The starting design was a nanobody (VHH) of 124 residues, modelled against an XRE family transcriptional regulator from Oxalobacteraceae, or possibly a single domain of that protein.

Target sequence: MSFLKDLTASPSYNPNRVLDAIIAKLDLKNDAALSRALEVAPPVISKIRHNTLPIGATILIRMHEISDYSIRELRDLMTH

Starting nanobody: QVQLQESGGGLVQAGGSLRLSCAASGRTRNVKAVGWFRQAPGKEREFVAAIILDSGSSYDADSVKGRFAISRDNAKNTVYLQMNSLKPEDTAVYYCAAKYLRYLSPNENNYVYWGQGTQVTVSS

Predicted structure:
Amino acid sequence: MSFLKDLTASPSYNPNRVLDAIIAKLDLKNDAALSRALEVAPPVISKIRHNTLPIGATILIRMHEISDYSIRELRDLMTH
Amino acid sequence: QVQLQESGGGLVQAGGSLRLSCAASGRTRNVKAVGWFRQAPGKEREFVAAIILDSGSSYDADSVKGRFAISRDNAKNTVYLQMNSLKPEDTAVYYCAAKYLRYLSPNENNYVYWGQGTQVTVSS
């Protein structure tokens, strides 16, 4: 079972926090710039923010690559 | 944010050369690759060349292979496109663009920030 499956199902899951942290760290203009940086279609970011699409392994790896946050740091940012 | 500014375009005779520059400013630290694209009137924008900034590894479109060379000067936050043996079909507006994942991509949708473009006109 994927750690992401348990994390994104947790009552403490906070996808907006990790997205906002990456936007701030990279000084990205908006969600559209984030979607291009992560190479996902623009609706994907909105779905993640609204909890209709969980953050998967591919997106987590891309978050690590574009931001230089460690996987542990990203997990911490996805909760609380 | 990242701002990109192309320069070095102009009018040149067929067989001639130009060097385009793409100067980057702003929060450039996490930009991993830069690409050049071009758009001729009435045509779709097409990939020309891309470079990985830290390694210098590059990839050219078949239509320009052997004639164009992409390079970078990281100290100046600038990427160059050396264009040799120019042909009238190279006439276009040339754009540079910044990418945040570290691989070479011909897909314009993978680029986050774009320059305003510089016109290259090749006369016969």

Residues are numbered sequentially along each chain, not by an antibody convention. The nanobody's CDR3 lay across helical target residues, including L26, A37 and I66, and reached E39 in a target loop. Its CDR1 and N-terminus sat alongside, meeting the target around K25 to K29 and E65 to D68. All structures and outcomes described here are predictions from a structural model, plausible but not verified by measurement.

The first swap, Y100W in CDR3, amounted to a predicted setback. The tyrosine had rested against target L26, L28, A37 and I66, whereas tryptophan kept only A37 and I66. The larger ring probably could not settle against the leucines, and the starting design was retained.

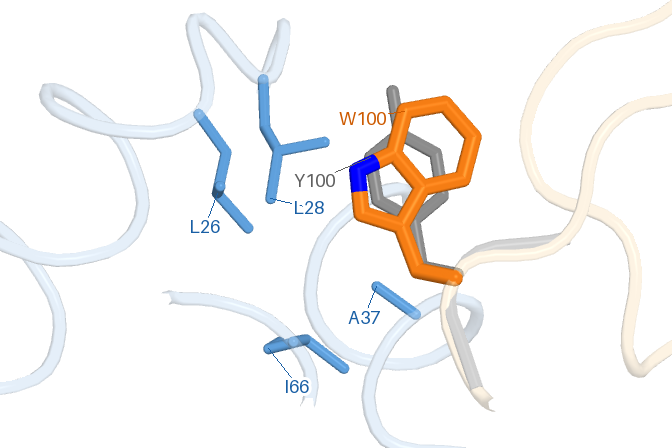
Y100W beside target L26, L28, A37 and I66, with the old side chain gray, the new one orange and target residues blue. Dashes in these pictures mark polar contacts in a single prediction; the text counts only contacts that most of the models share.

Introduced into the starting design, V112I in CDR3 produced a large loss in predicted binding. Isoleucine still touched target A33, R36 and A37, but lost valine's backbone hydrogen bond to R36. Elsewhere, binder Q1 and Y113 lost contacts with target K29, and binder Y100 left target L28, suggesting that one extra carbon shifted the whole nanobody.

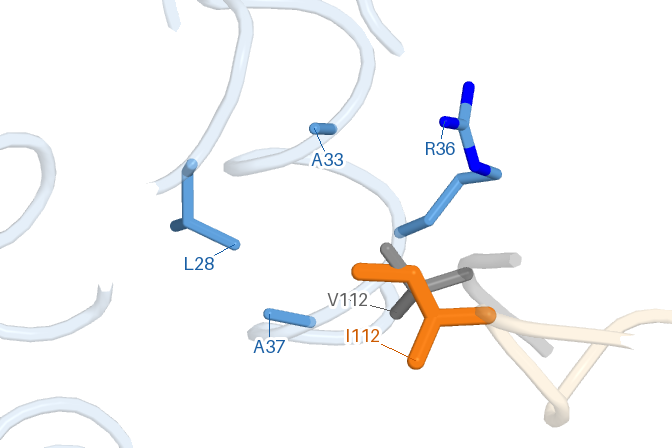
V112I with target L28, A33, R36 and A37.

Combining L101E and N109T, both in CDR3, probably made a much worse binder. Leucine had lain against target E39, R62, E65 and I66, while asparagine only grazed target R36. The variant had no reliable placement on the target. A glutamate between E39 and E65 may have been repelled, although the swaps were not separated.

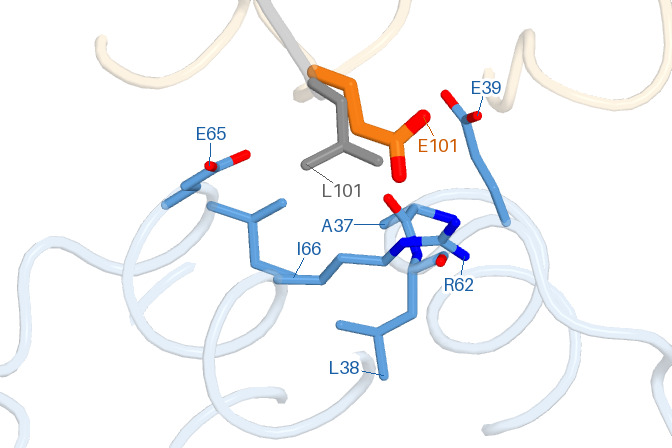
L101E near target E39, R62, E65 and I66, superimposed on the earlier design's pose.

The K99D variant, set against the starting design, was predicted to bind far more weakly. This CDR3 lysine had formed a salt bridge with target E39, and with aspartate no dependable complex emerged. Reversing the charge presumably turned attraction into repulsion.

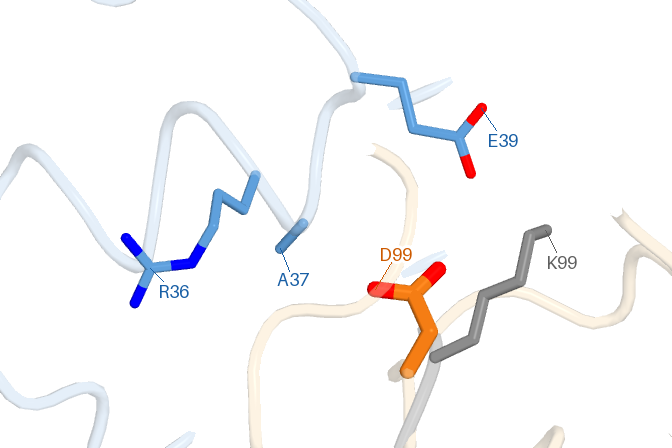
K99D near target R36, A37 and E39, superimposed on the earlier design's pose.

Together, Y100E and L101I appeared highly detrimental to modelled binding, leaving the binding mode uncertain. Glutamate put a charge where tyrosine had covered nonpolar target residues, and isoleucine moved the branch of the neighbouring side chain closer to the backbone. Either could have contributed.

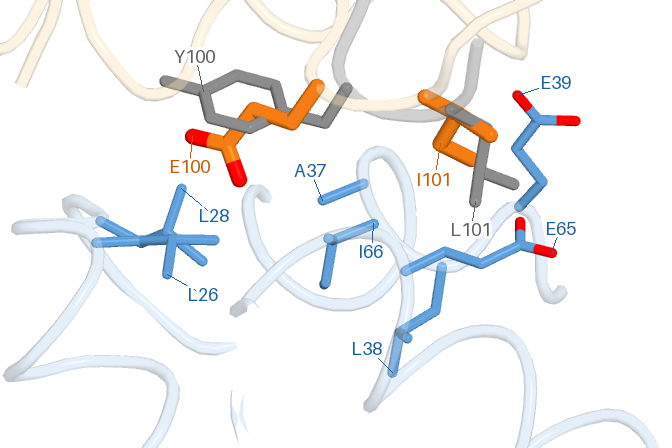
Y100E and L101I near target L26, L28, A37, E39 and I66, superimposed on the earlier design's pose.

For N30M with L101Y, the prediction was a major setback. In CDR1, N30 had touched target L26 and hydrogen-bonded to D68 and the backbone of I66. Methionine lacked that polar amide, and tyrosine added bulk at binder position 101, but without a credible pose neither could be singled out.

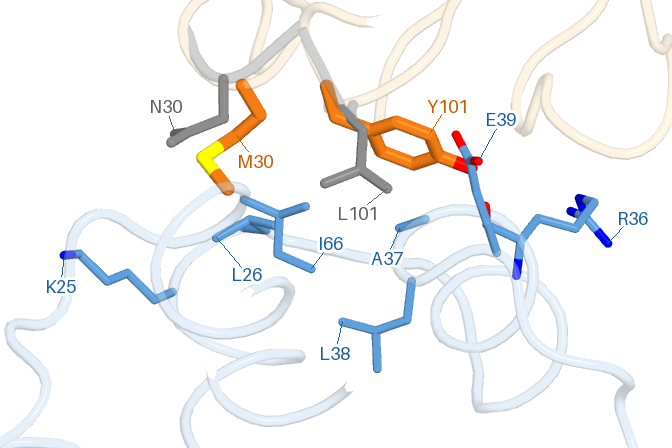
N30M and L101Y near target K25, L26, E39 and I66, superimposed on the earlier design's pose.

Introducing L101W and V112E brought a steep fall in predicted binding, and the model could not place the nanobody with confidence. Tryptophan may have crowded the site that leucine occupied, or glutamate may have been ill suited to the small nonpolar surface of target A33 and A37.

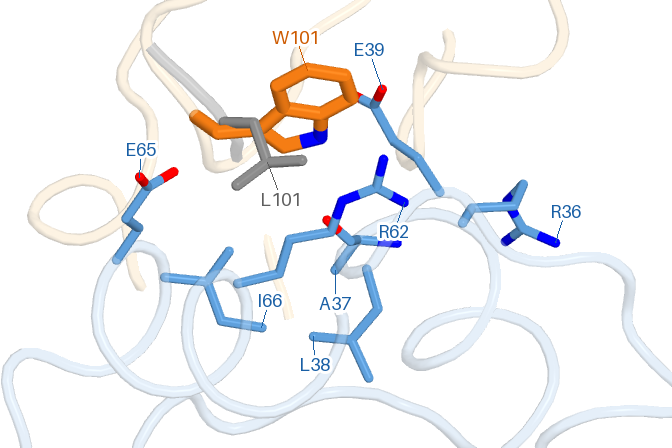
L101W near target E39, R62, E65 and I66, superimposed on the earlier design's pose.

The variant carrying K32V and N110E was probably a far worse binder. K32, in CDR1, had hydrogen-bonded to the backbone of target E65, and N110, in CDR3, had leaned on target E39. No trustworthy pose remained. Valine could not make lysine's bond, and glutamate brought negative charge towards E39, so both were plausible causes.

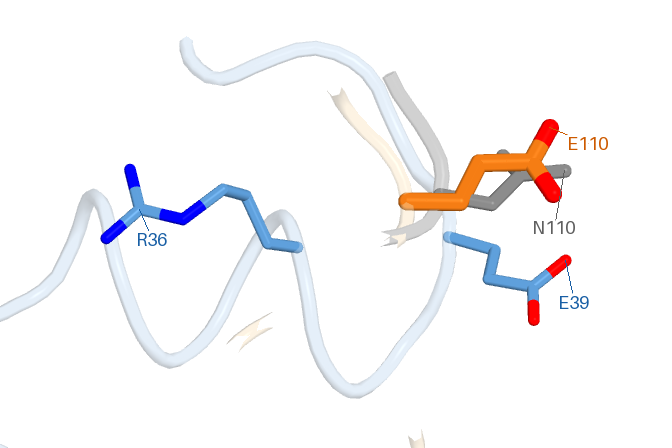
N110E with target R36 and E39.

The L101R variant, compared with the starting design, was a stronger binder in the model. Arginine gave up leucine's contact with target I66 but formed salt bridges with E39 and E65, while binder Y111 gained a backbone hydrogen bond to target R36. These gains apparently outweighed the nearby positive charge of target R62. This variant became the best design so far.

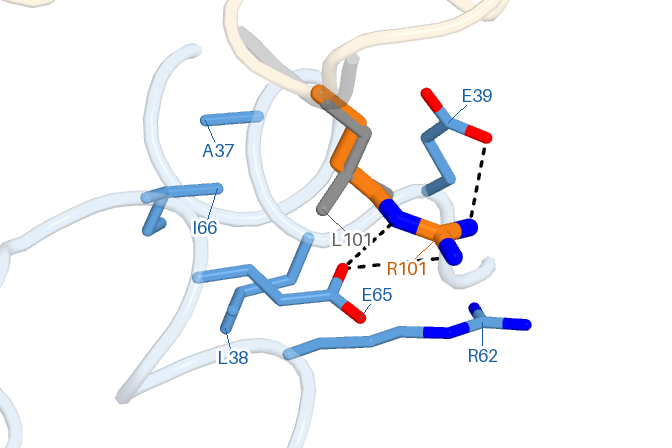
L101R with target E39, R62, E65 and I66.

Y100M appeared strongly detrimental to predicted binding. Methionine reached target L26 and I66 but not L28 or A37. Binder Y113 gained a hydrogen bond to the L26 backbone, while binder Q1 and R27 lost contacts around target D27 and K29. As with tryptophan, the patch was incompletely covered, suggesting that tyrosine's shape mattered beyond hydrophobicity alone.

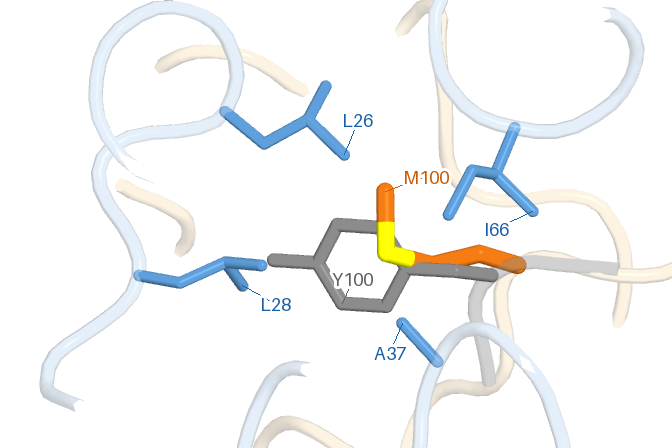
Y100M with target L26, L28, A37 and I66.

The computed result of R101I was a large setback. Isoleucine touched target L38, E39, R62, E65 and I66, and binder R102 gained a backbone hydrogen bond to E65. However, the salt bridges from position 101 vanished and binder Y100 slipped off target L28. Broader packing seemed a poor substitute for charge pairing.

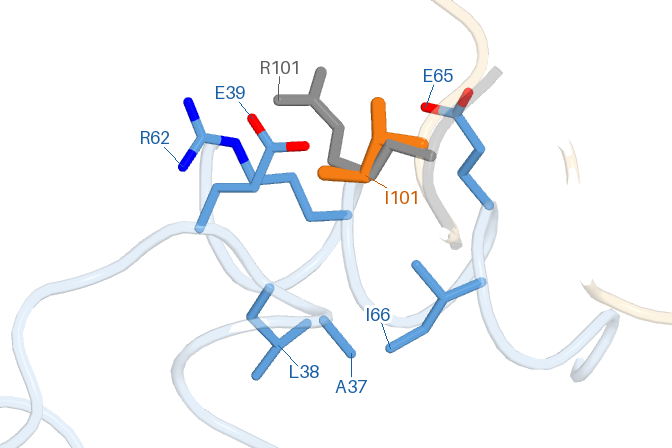
R101I with target L38, E39, R62, E65 and I66.

Introduced into the best design so far, Y103R and N110F produced a gain in predicted binding. In CDR3, R103 replaced tyrosine's hydrogen bond and packing at target E39 with a salt bridge, despite lying near target R62. F110 rested on E39 as asparagine had, with a broader face. The gain could not be assigned to either swap, and both were carried forward.

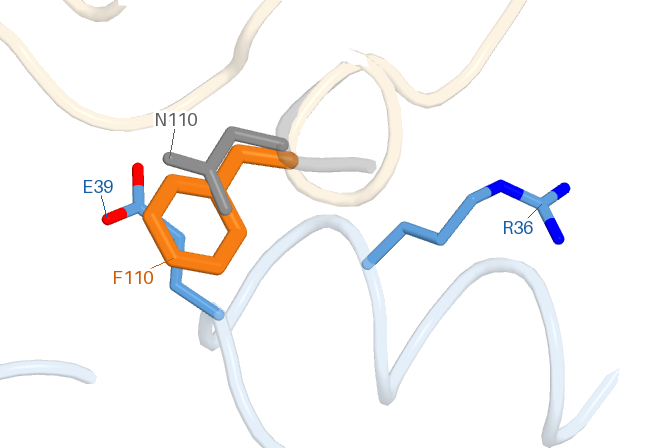
N110F with target R36 and E39.

F110H was probably a neutral change for binding. Histidine kept the packing against target E39 and added a hydrogen bond to it, perhaps offset by the cost of shielding a polar group from water. Either ring seemed to serve, and phenylalanine stayed.

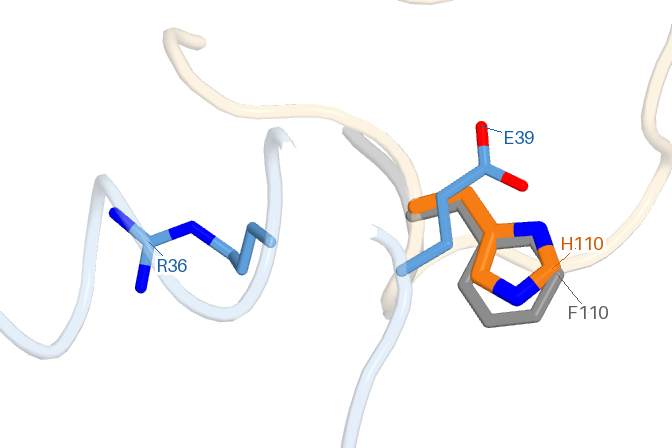
F110H with target R36 and E39.

The variant with K99Q and R101I, set against the best design so far, was expected to bind much more weakly. It removed the charges that had paired these positions with target E39 and E65, and no convincing pose was found. Because R101I had already been costly alone, the effect of K99Q remained unclear.

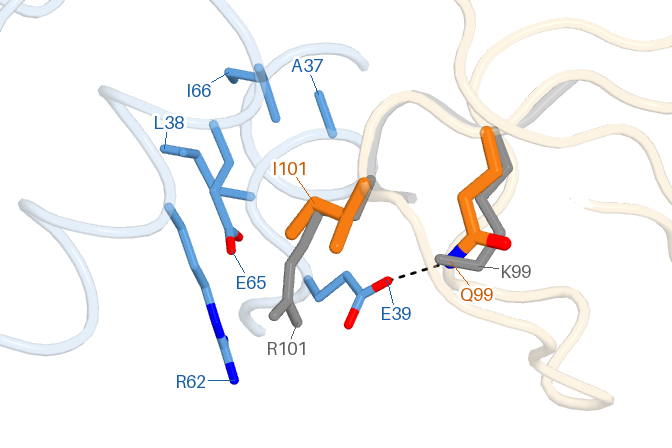
K99Q and R101I with target E39, R62, E65 and I66.

R101Y appeared detrimental to predicted binding. Tyrosine lay against target E39, R62, E65 and I66 but could form no salt bridges. Like the results for leucine and isoleucine, this suggested a preference for positive charge at this position.

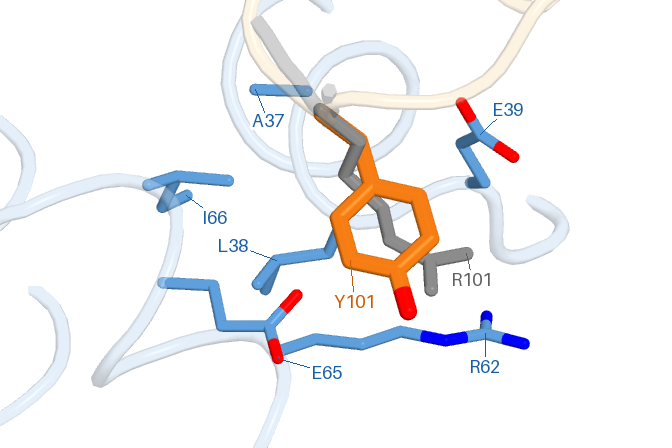
R101Y with target E39, R62, E65 and I66.

V112F was, by prediction, a severe setback. Valine had fitted against target A33, R36 and A37, whereas the phenylalanine variant had no well-defined pose. Taken with V112I, this implied little spare room against the target helix.

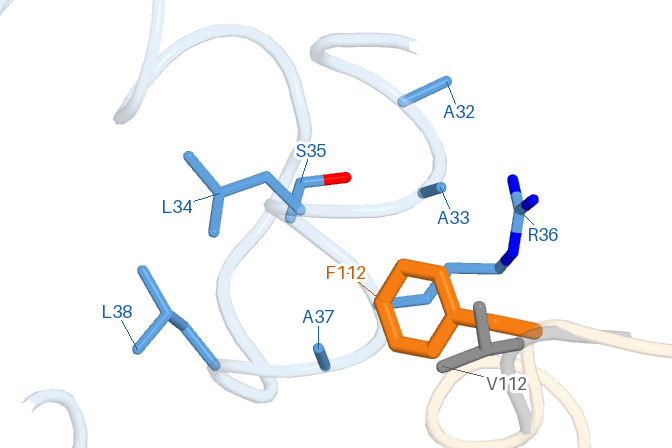
V112F near target A33, R36 and A37, superimposed on the earlier design's pose.

Introducing R103K produced no net change in modelled binding. Lysine only brushed target E39, losing arginine's salt bridge but also its proximity to target R62. These effects may have cancelled, or the bridge may have contributed little. Arginine was kept.

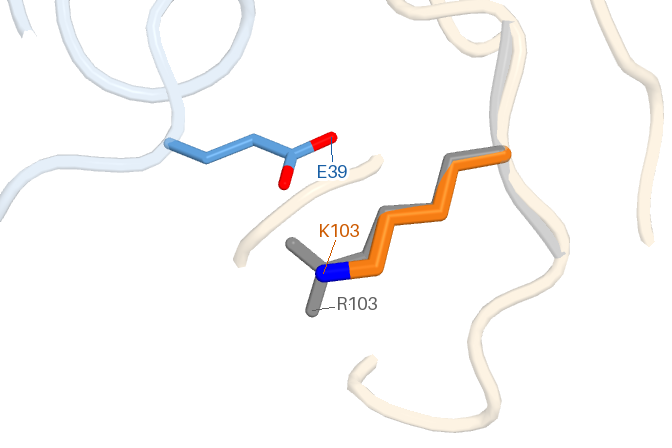
R103K with target E39.

N30F probably made a better binder. Asparagine's hydrogen bonds to target I66 and D68 gave way to a ring lying against target K25, L26 and S67. Binder K32 also lost its bond to the target E65 backbone, and binder Q1 its packing on target D27. Covering the leucine and the hydrocarbon stem of K25 was apparently worth more, and the swap joined the best design so far.

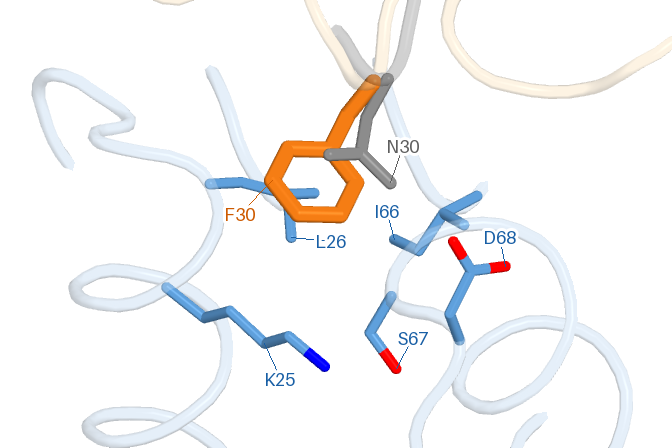
N30F with target K25, L26, I66, S67 and D68.

The variant with Y100D and N109S, compared with that design, was a far weaker binder in the model and could not be reliably positioned. Binder N109 had hardly met target R36, so replacing tyrosine with a short, charged side chain on the nonpolar patch was the likelier cause, though it was not tested alone.

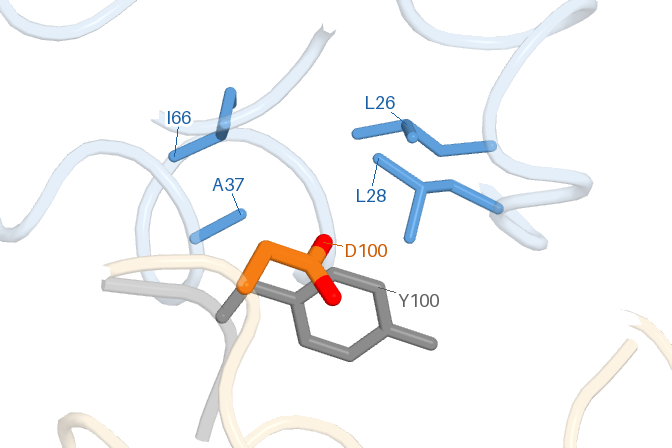
Y100D with target L26, L28, A37 and I66.

The best design overall carried N30F, L101R, Y103R and N110F. It was predicted to bind far better than the starting nanobody, and its interface was modelled with confidence.

Final nanobody: QVQLQESGGGLVQAGGSLRLSCAASGRTRFVKAVGWFRQAPGKEREFVAAIILDSGSSYDADSVKGRFAISRDNAKNTVYLQMNSLKPEDTAVYYCAAKYRRRLSPNENFYVYWGQGTQVTVSS

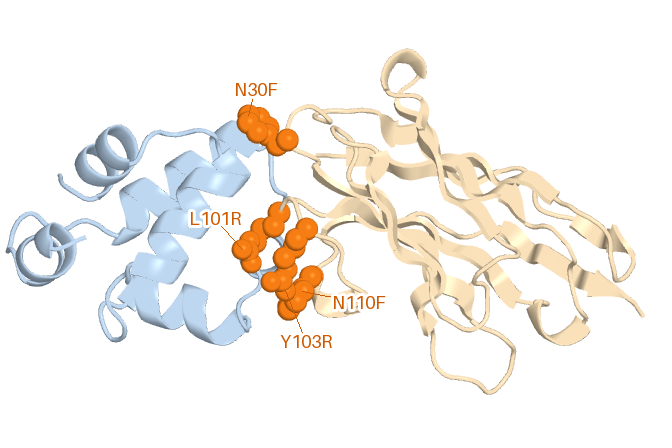
The final complex, with the target pale blue, the binder pale orange and side chains that differ from the start as orange spheres.

Overall, the predictions favored close-fitting side chains on the target's nonpolar surfaces and positive charge facing its glutamates. Binder Y100 suited the patch formed by target L26, L28, A37 and I66, with F30 extending the coverage towards K25 and S67. The small V112 suited the target helix at A33, R36 and A37. Binder K99 paired with target E39, and R101 with both E39 and E65. There was more latitude at binder position 103, which took arginine or lysine, and at 110, which took phenylalanine or histidine. The predictions argued against enlarging V112, replacing Y100 even with another hydrophobic residue, giving up the charge at 101, or placing an acidic side chain opposite target E39.